Scientist: The target is PTS lactose/cellobiose transporter subunit IIA from Faecalibacterium: MTEEQLQETITEIAFEIIANVGTARGMYIEAIQEAKAGNFDQAAQLLKDGKEAFVQGHHSHVDLLEWQGQGLTWKTNIYLMHAEDQLMAADAFETIATEFIEVHKELQELKAKL

The starting binder is a nanobody: QLQLVESGGGLVQAGGSMRLSCAASGTGDIKRMGWHRQAPGKQRELVARIRSGLPFYDDSVKGRFTISRDNTKNTVYLQMNSLKVEDTAVYYCAARTSGRTYAELQDFQYWGQGTQVTVSS

Where do they meet?

Colleague: On a largely helical surface of the target, where acidic E16, D63 and E66 accompany hydrophobic L6, I13 and W67. All structures and binding effects here are computed, not measured. Numbering is sequential along each chain and follows no antibody scheme.

Scientist: The binder's F56, in CDR2, rests against target E66 and Q70. If I introduce F56Y, what happens to binding?

Colleague: Predicted binding stays put, so the starting design remains the baseline. Tyrosine lies against the same residues, and its hydroxyl apparently adds little.

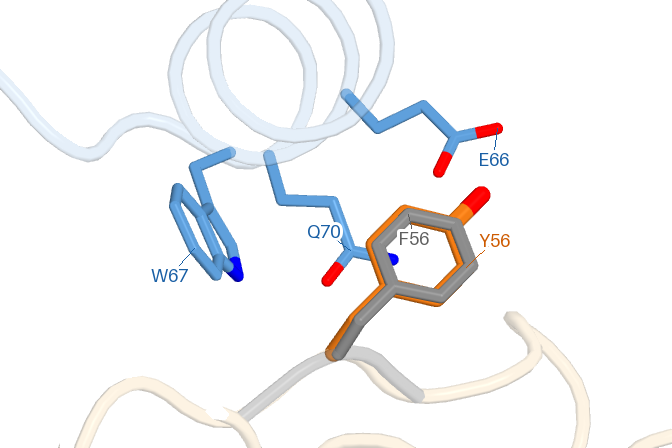
F56Y is shown with the old side chain in gray, the new one in orange, and target E66, W67 and Q70 in blue. Only one of the repeated predictions is pictured each time, with dashes for its possible hydrogen bonds; the description keeps to bonds found in a majority of the models.

Scientist: Binder L54 in CDR2 nestles among target M1, L6, W67 and L72, while R96 in CDR3 grazes target Q56 and H59. Does L54Q/R96Y give better affinity than the baseline?

Colleague: No, poorer predicted affinity. The variant has no reliably modelled pose. Polar glutamine may suit that hydrophobic patch badly, but either mutation could be responsible.

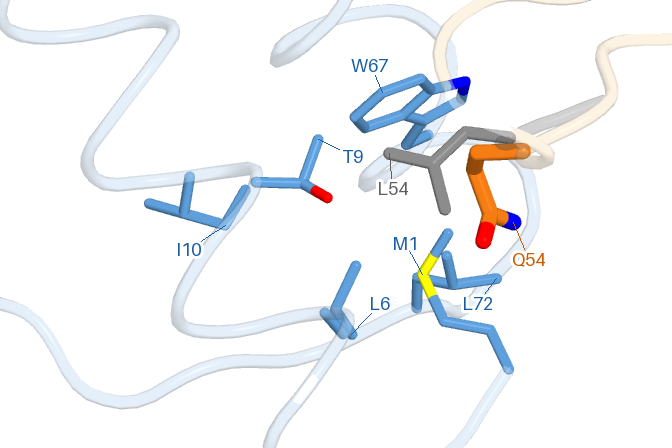
L54Q is shown with target M1, L6, W67 and L72.

Scientist: G53 in CDR2 just brushes target M1. Can G53S be regarded as beneficial?

Colleague: No, it is predicted to be detrimental, and the binder's placement becomes uncertain. Perhaps the loop needs glycine's small size or backbone freedom.

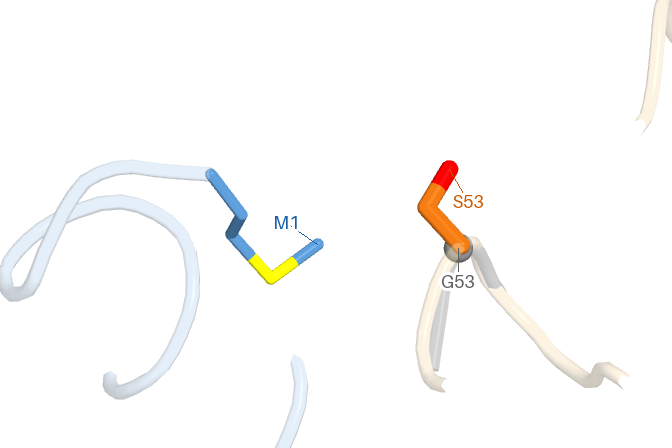
G53S is shown beside target M1.

Scientist: Y102 in CDR3 makes only glancing contact with target E52. What happens to binding with Y102F?

Colleague: Modelled binding holds steady, and the baseline keeps tyrosine. Phenylalanine settles against target Q56, so a new contact need not bring a gain.

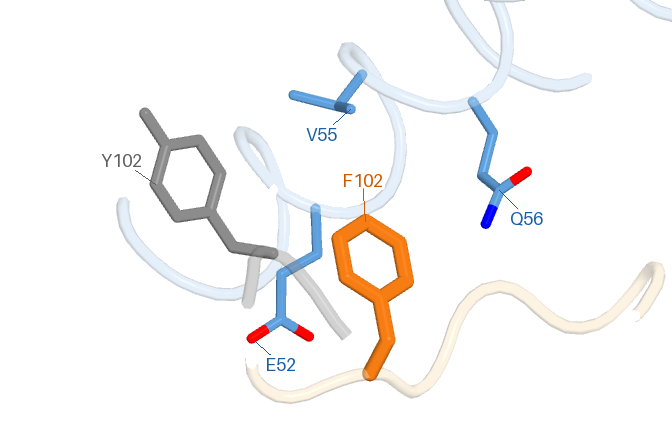
Y102F is shown with target E52, V55 and Q56, with the old binder laid onto the new pose.

Scientist: Does L54M, replacing the binder leucine amid target M1, L6, W67 and L72, improve affinity?

Colleague: No, computed affinity is poorer, and no dependable pose emerges. Methionine is also hydrophobic, which suggests that leucine's compact, branched shape matters.

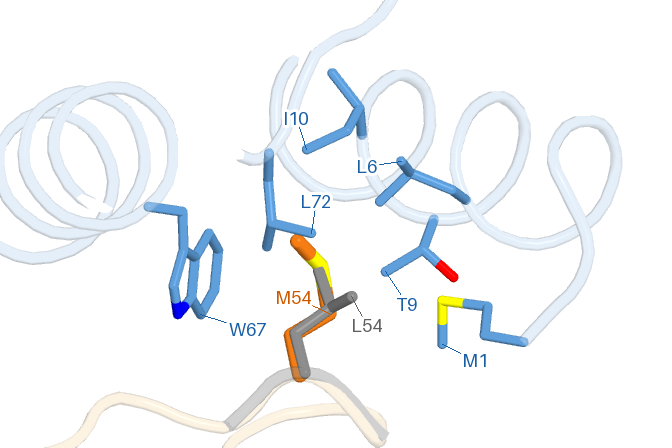
L54M appears among target M1, L6, W67 and L72.

Scientist: Is L54Y beneficial against that same hydrophobic patch?

Colleague: No, it is expected to be detrimental. Its contacts can't be assigned with confidence, but the ring may be too bulky. A pocket closely fitted to leucine would be consistent with the glutamine, methionine and tyrosine variants alike.

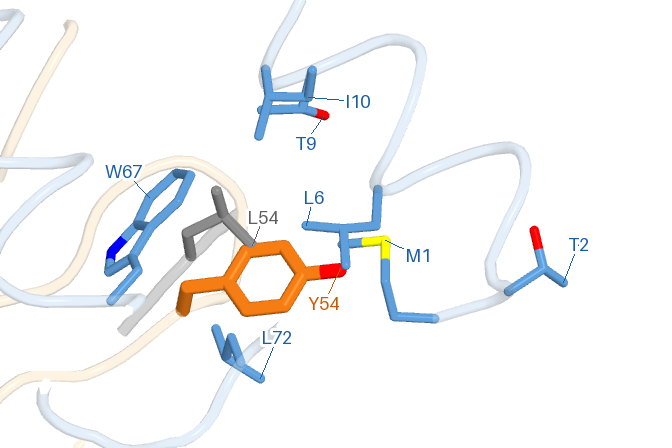
L54Y is shown with target residues including M1, L6, W67 and L72.

Scientist: R51 in CDR2 lies against target I13 and W67, forms salt bridges with E16 and D63, and hydrogen-bonds to S60. Suppose I introduce R51K. What happens?

Colleague: Predicted binding decreases, and the pose is unresolved. Lysine keeps the charge but probably cannot span the partners that arginine's broad, flat guanidinium group reaches.

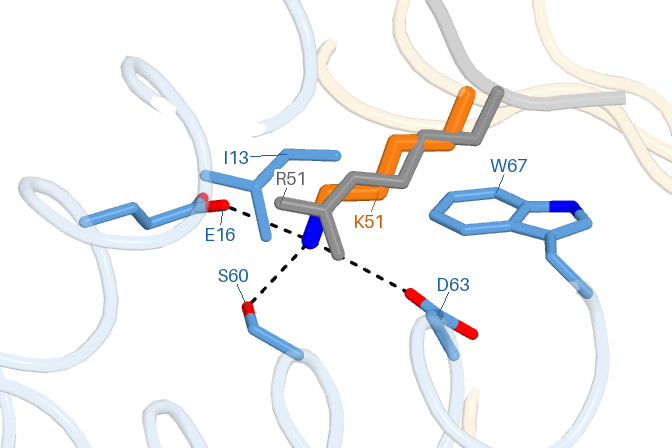
R51K is shown with target I13, E16, S60, D63 and W67.

Scientist: G99 in CDR3 skims target Q56. Does G99A give better affinity?

Colleague: No, about equal in the prediction, so glycine stays. The alanine backbone hydrogen-bonds to target Q56, and binder K31 and R100 gain hydrogen bonds to target Q56 and N20, respectively. These may merely replace bonds to water.

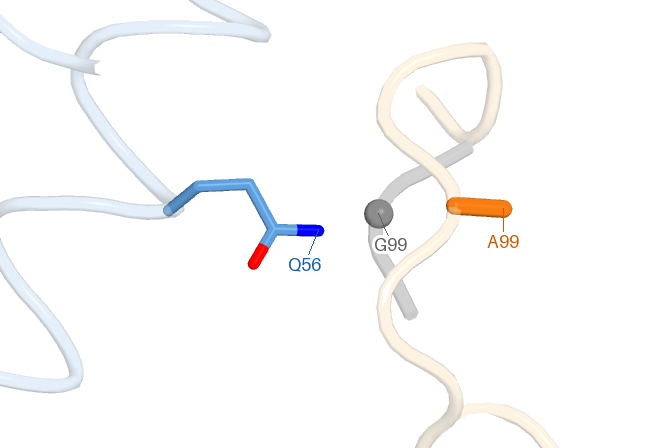
G99A appears beside target Q56.

Scientist: Can R51V be called beneficial, given that this binder arginine touches target I13 and W67 as well as E16, S60 and D63?

Colleague: No, it is computed to be detrimental, with no trustworthy pose. Valine is short and cannot form salt bridges. Taken with lysine, it suggests the position needs reach, charge and hydrogen-bond geometry together.

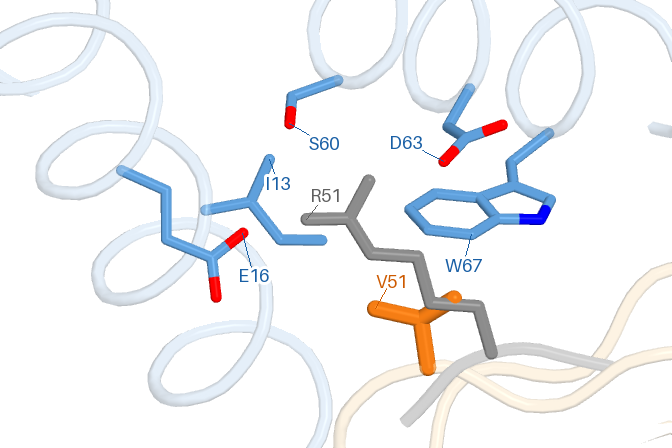
R51V is shown with target I13, E16, S60, D63 and W67.

Scientist: Y57 in CDR2 has a backbone hydrogen bond to target Q70, and binder R96 lightly contacts target Q56 and H59. What does Y57H/R96T do to binding?

Colleague: Modelled binding decreases, and the binder cannot be placed reliably. The tyrosine might support its loop's shape, but its role can't be separated from the change at 96.

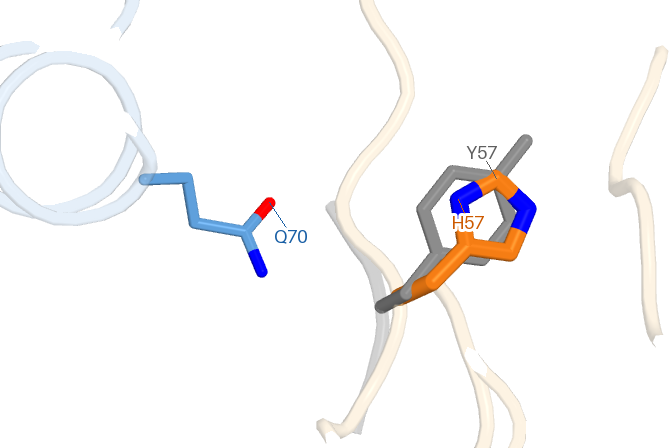
Y57H is shown beside target Q70.

Scientist: In CDR3, A103 has no stable target contact, and D107 scarcely reaches target H59. Does A103G/D107L give better affinity than the baseline?

Colleague: Yes, better predicted affinity, and this variant becomes the baseline. G103 makes a backbone hydrogen bond to target E52, L107 rests on target H59, and binder R96 gains a hydrogen bond to target Q56. Glycine may let the loop settle closer while leucine covers the histidine ring, though this comparison can't divide the credit.

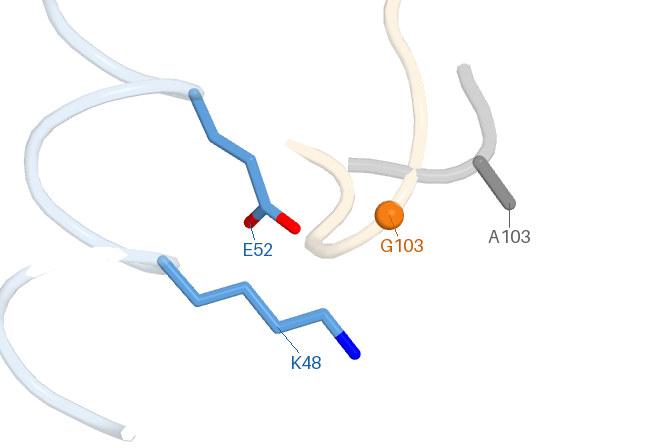
A103G is shown with target K48 and E52.

Scientist: With binder R96 now hydrogen-bonded to target Q56, is R96Q beneficial?

Colleague: Yes, it is predicted to be highly beneficial, and it joins the baseline. Yet Q96 only grazes target Q56 and H59, and binder L105 loses its backbone hydrogen bond to H59. The contacts don't explain so large a gain. A smaller, neutral side chain may simply be easier to accommodate.

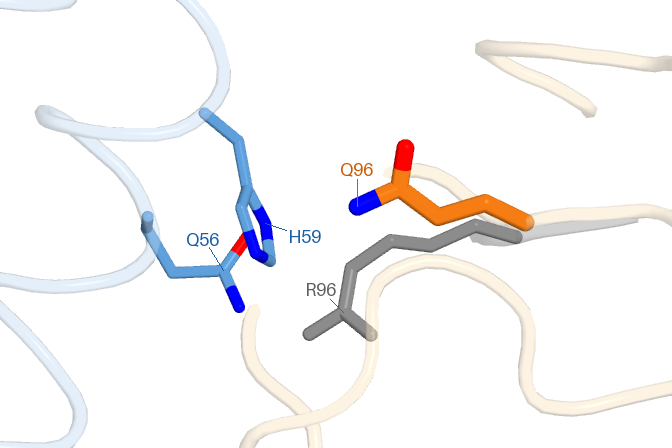
R96Q appears with target Q56 and H59.

Scientist: Binder L107 leans on target H59. If I introduce L107G, what happens to binding?

Colleague: Computed binding decreases sharply, so leucine stays. Glycine hardly reaches H59, and target E52 loses its hydrogen bond with binder G103 and its packing with L105. Hydrogen bonds appear from binder K31 and the G99 backbone to target Q56, and from Q96 to target H59, without compensating. Leucine probably anchors this stretch of CDR3.

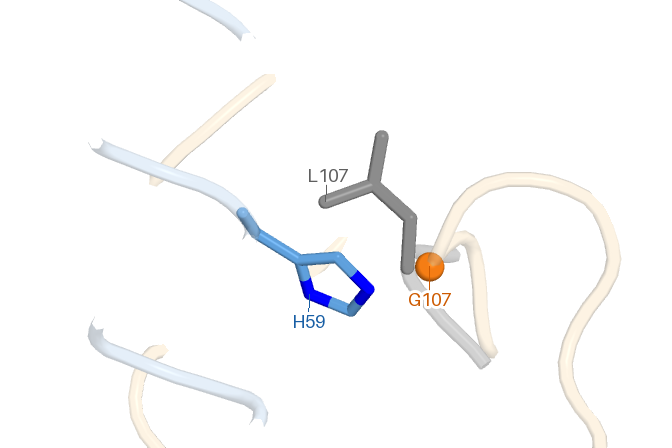
L107G is shown beside target H59.

Scientist: Binder G99 still only skims target Q56. Does G99N improve affinity?

Colleague: No, expected affinity is about equal, and the baseline stands. Asparagine finds no lasting target contact. With alanine also neutral, this position seems tolerant.

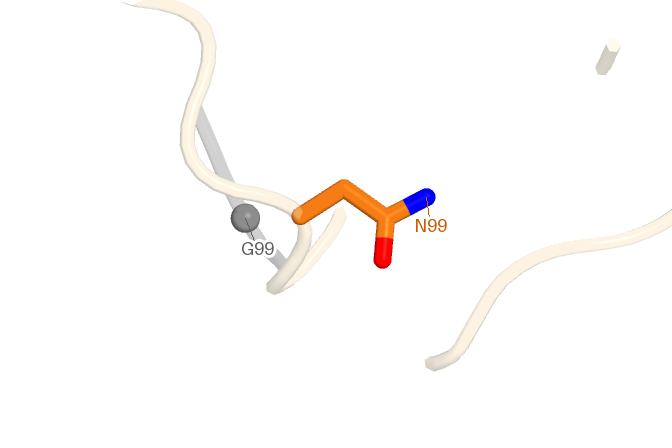
G99N is shown with no target residue near enough to draw.

Scientist: R32 in CDR1 forms a salt bridge with target D63. Can R32G be regarded as beneficial?

Colleague: No, it is predicted to be detrimental. Glycine loses touch with the target, and binder G103 and L105 lose their contacts with target E52. Instead, binder R100 lies against E52, and the G99 backbone bonds to target Q56. The missing charge pair is the likely cost, perhaps along with the rearranged CDR3 contacts.

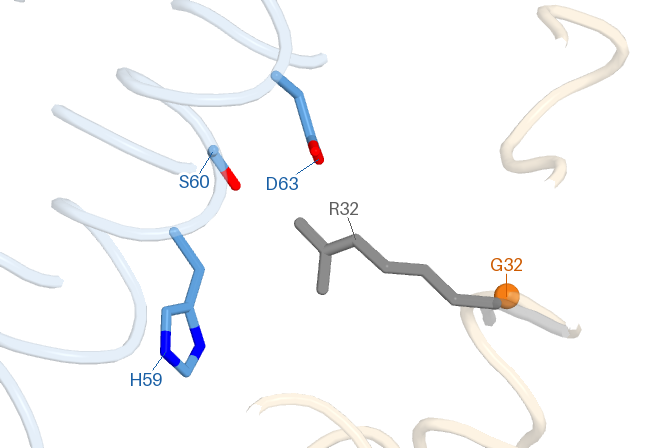
R32G is shown with target H59, S60 and D63.

Scientist: In CDR2, R49 now forms salt bridges with target D63 and E66, and P55 has a backbone hydrogen bond to target W67. What happens with R49H/P55M?

Colleague: Predicted binding stays put, and neither mutation is carried forward. H49 hydrogen-bonds to E66, M55 brushes target W67 and Q70, and binder L105 regains its backbone bond to target H59. Those salt bridges may be dispensable, or the changes may offset each other.

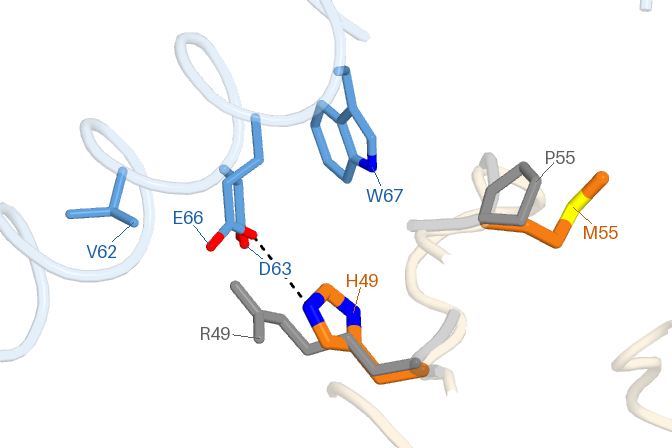
R49H/P55M is shown with target V62, D63, E66 and W67.

Scientist: E104 in CDR3 has marginal contact with target E52. Does E104S give better affinity?

Colleague: Yes, better computed affinity, making this the baseline. Serine's contact with E52 is just as marginal, so contacts don't account for it. Removing a negative charge near a target glutamate plausibly eases repulsion.

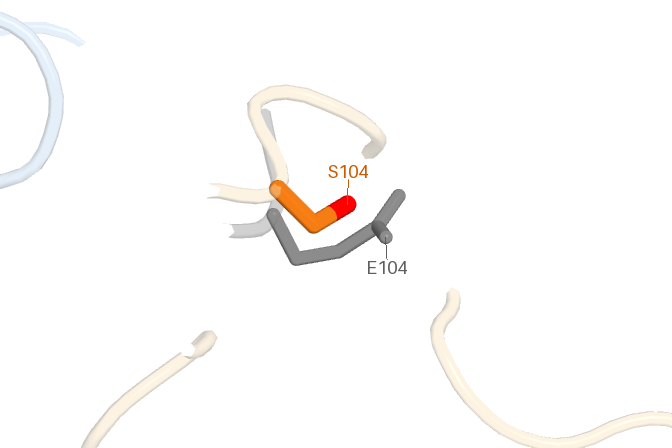
E104S appears with no target residue close enough to draw.

Scientist: K31 in CDR1 forms a salt bridge with target E16, and Q106 in CDR3 grazes target H59. Is K31I/Q106S beneficial?

Colleague: No, it is modelled as detrimental, so the baseline stands. I31 has no persistent target contact, S106 still grazes H59, and binder R100 gains a salt bridge with target D49. Losing the E16 pairing is a plausible cause, though neither mutation is assessed alone.

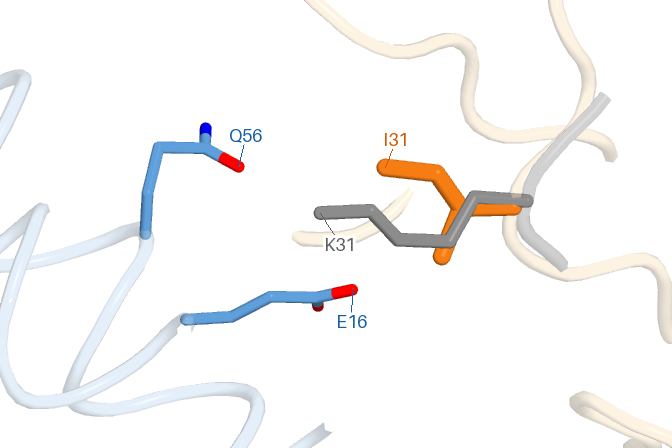
K31I is shown with target E16 and Q56.

Scientist: Which design ranks best overall?

Colleague: The one carrying R96Q/A103G/E104S/D107L, all in CDR3, which is predicted to bind far better than the start: QLQLVESGGGLVQAGGSMRLSCAASGTGDIKRMGWHRQAPGKQRELVARIRSGLPFYDDSVKGRFTISRDNTKNTVYLQMNSLKVEDTAVYYCAAQTSGRTYGSLQLFQYWGQGTQVTVSS

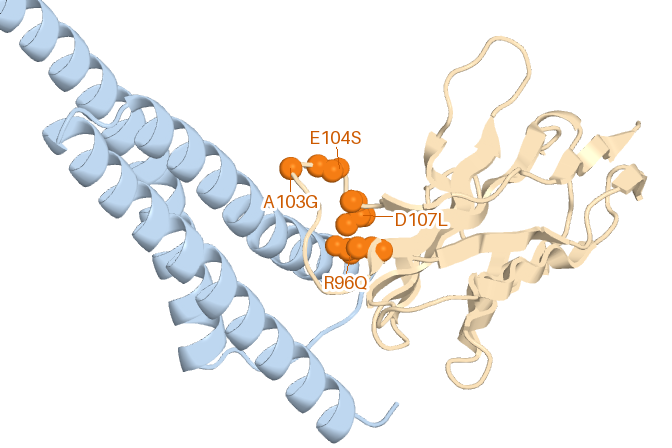
The whole final complex is shown with the target in pale blue, the binder in pale orange, and side chains that differ from the start as orange spheres.

Scientist: So what does this target want from a binder?

Colleague: The predictions favor a CDR2 with arginine at 51, reaching target E16, S60 and D63, glycine at 53, and leucine at 54, fitted among target M1, L6, W67 and L72. In CDR1 they favor positive charges facing the target's acids: R32 for D63 and, less certainly, K31 for E16.

In CDR3 they favor leucine at 107 against target H59, serine over glutamate at 104, and glutamine over arginine at 96. In the confidently modelled final complex, binder Q96 does hydrogen-bond to target Q56, binder T101, Y102 and G103 make backbone hydrogen bonds to target E52, and binder L105 lies against target K51 and V55.

Binder positions 56 and 102 accept either phenylalanine or tyrosine, and 99 tolerates alanine or asparagine. The predictions argue against even conservative swaps at 51 and 54, removing the side chain at 32 or 107, and judging a variant by added hydrogen bonds alone.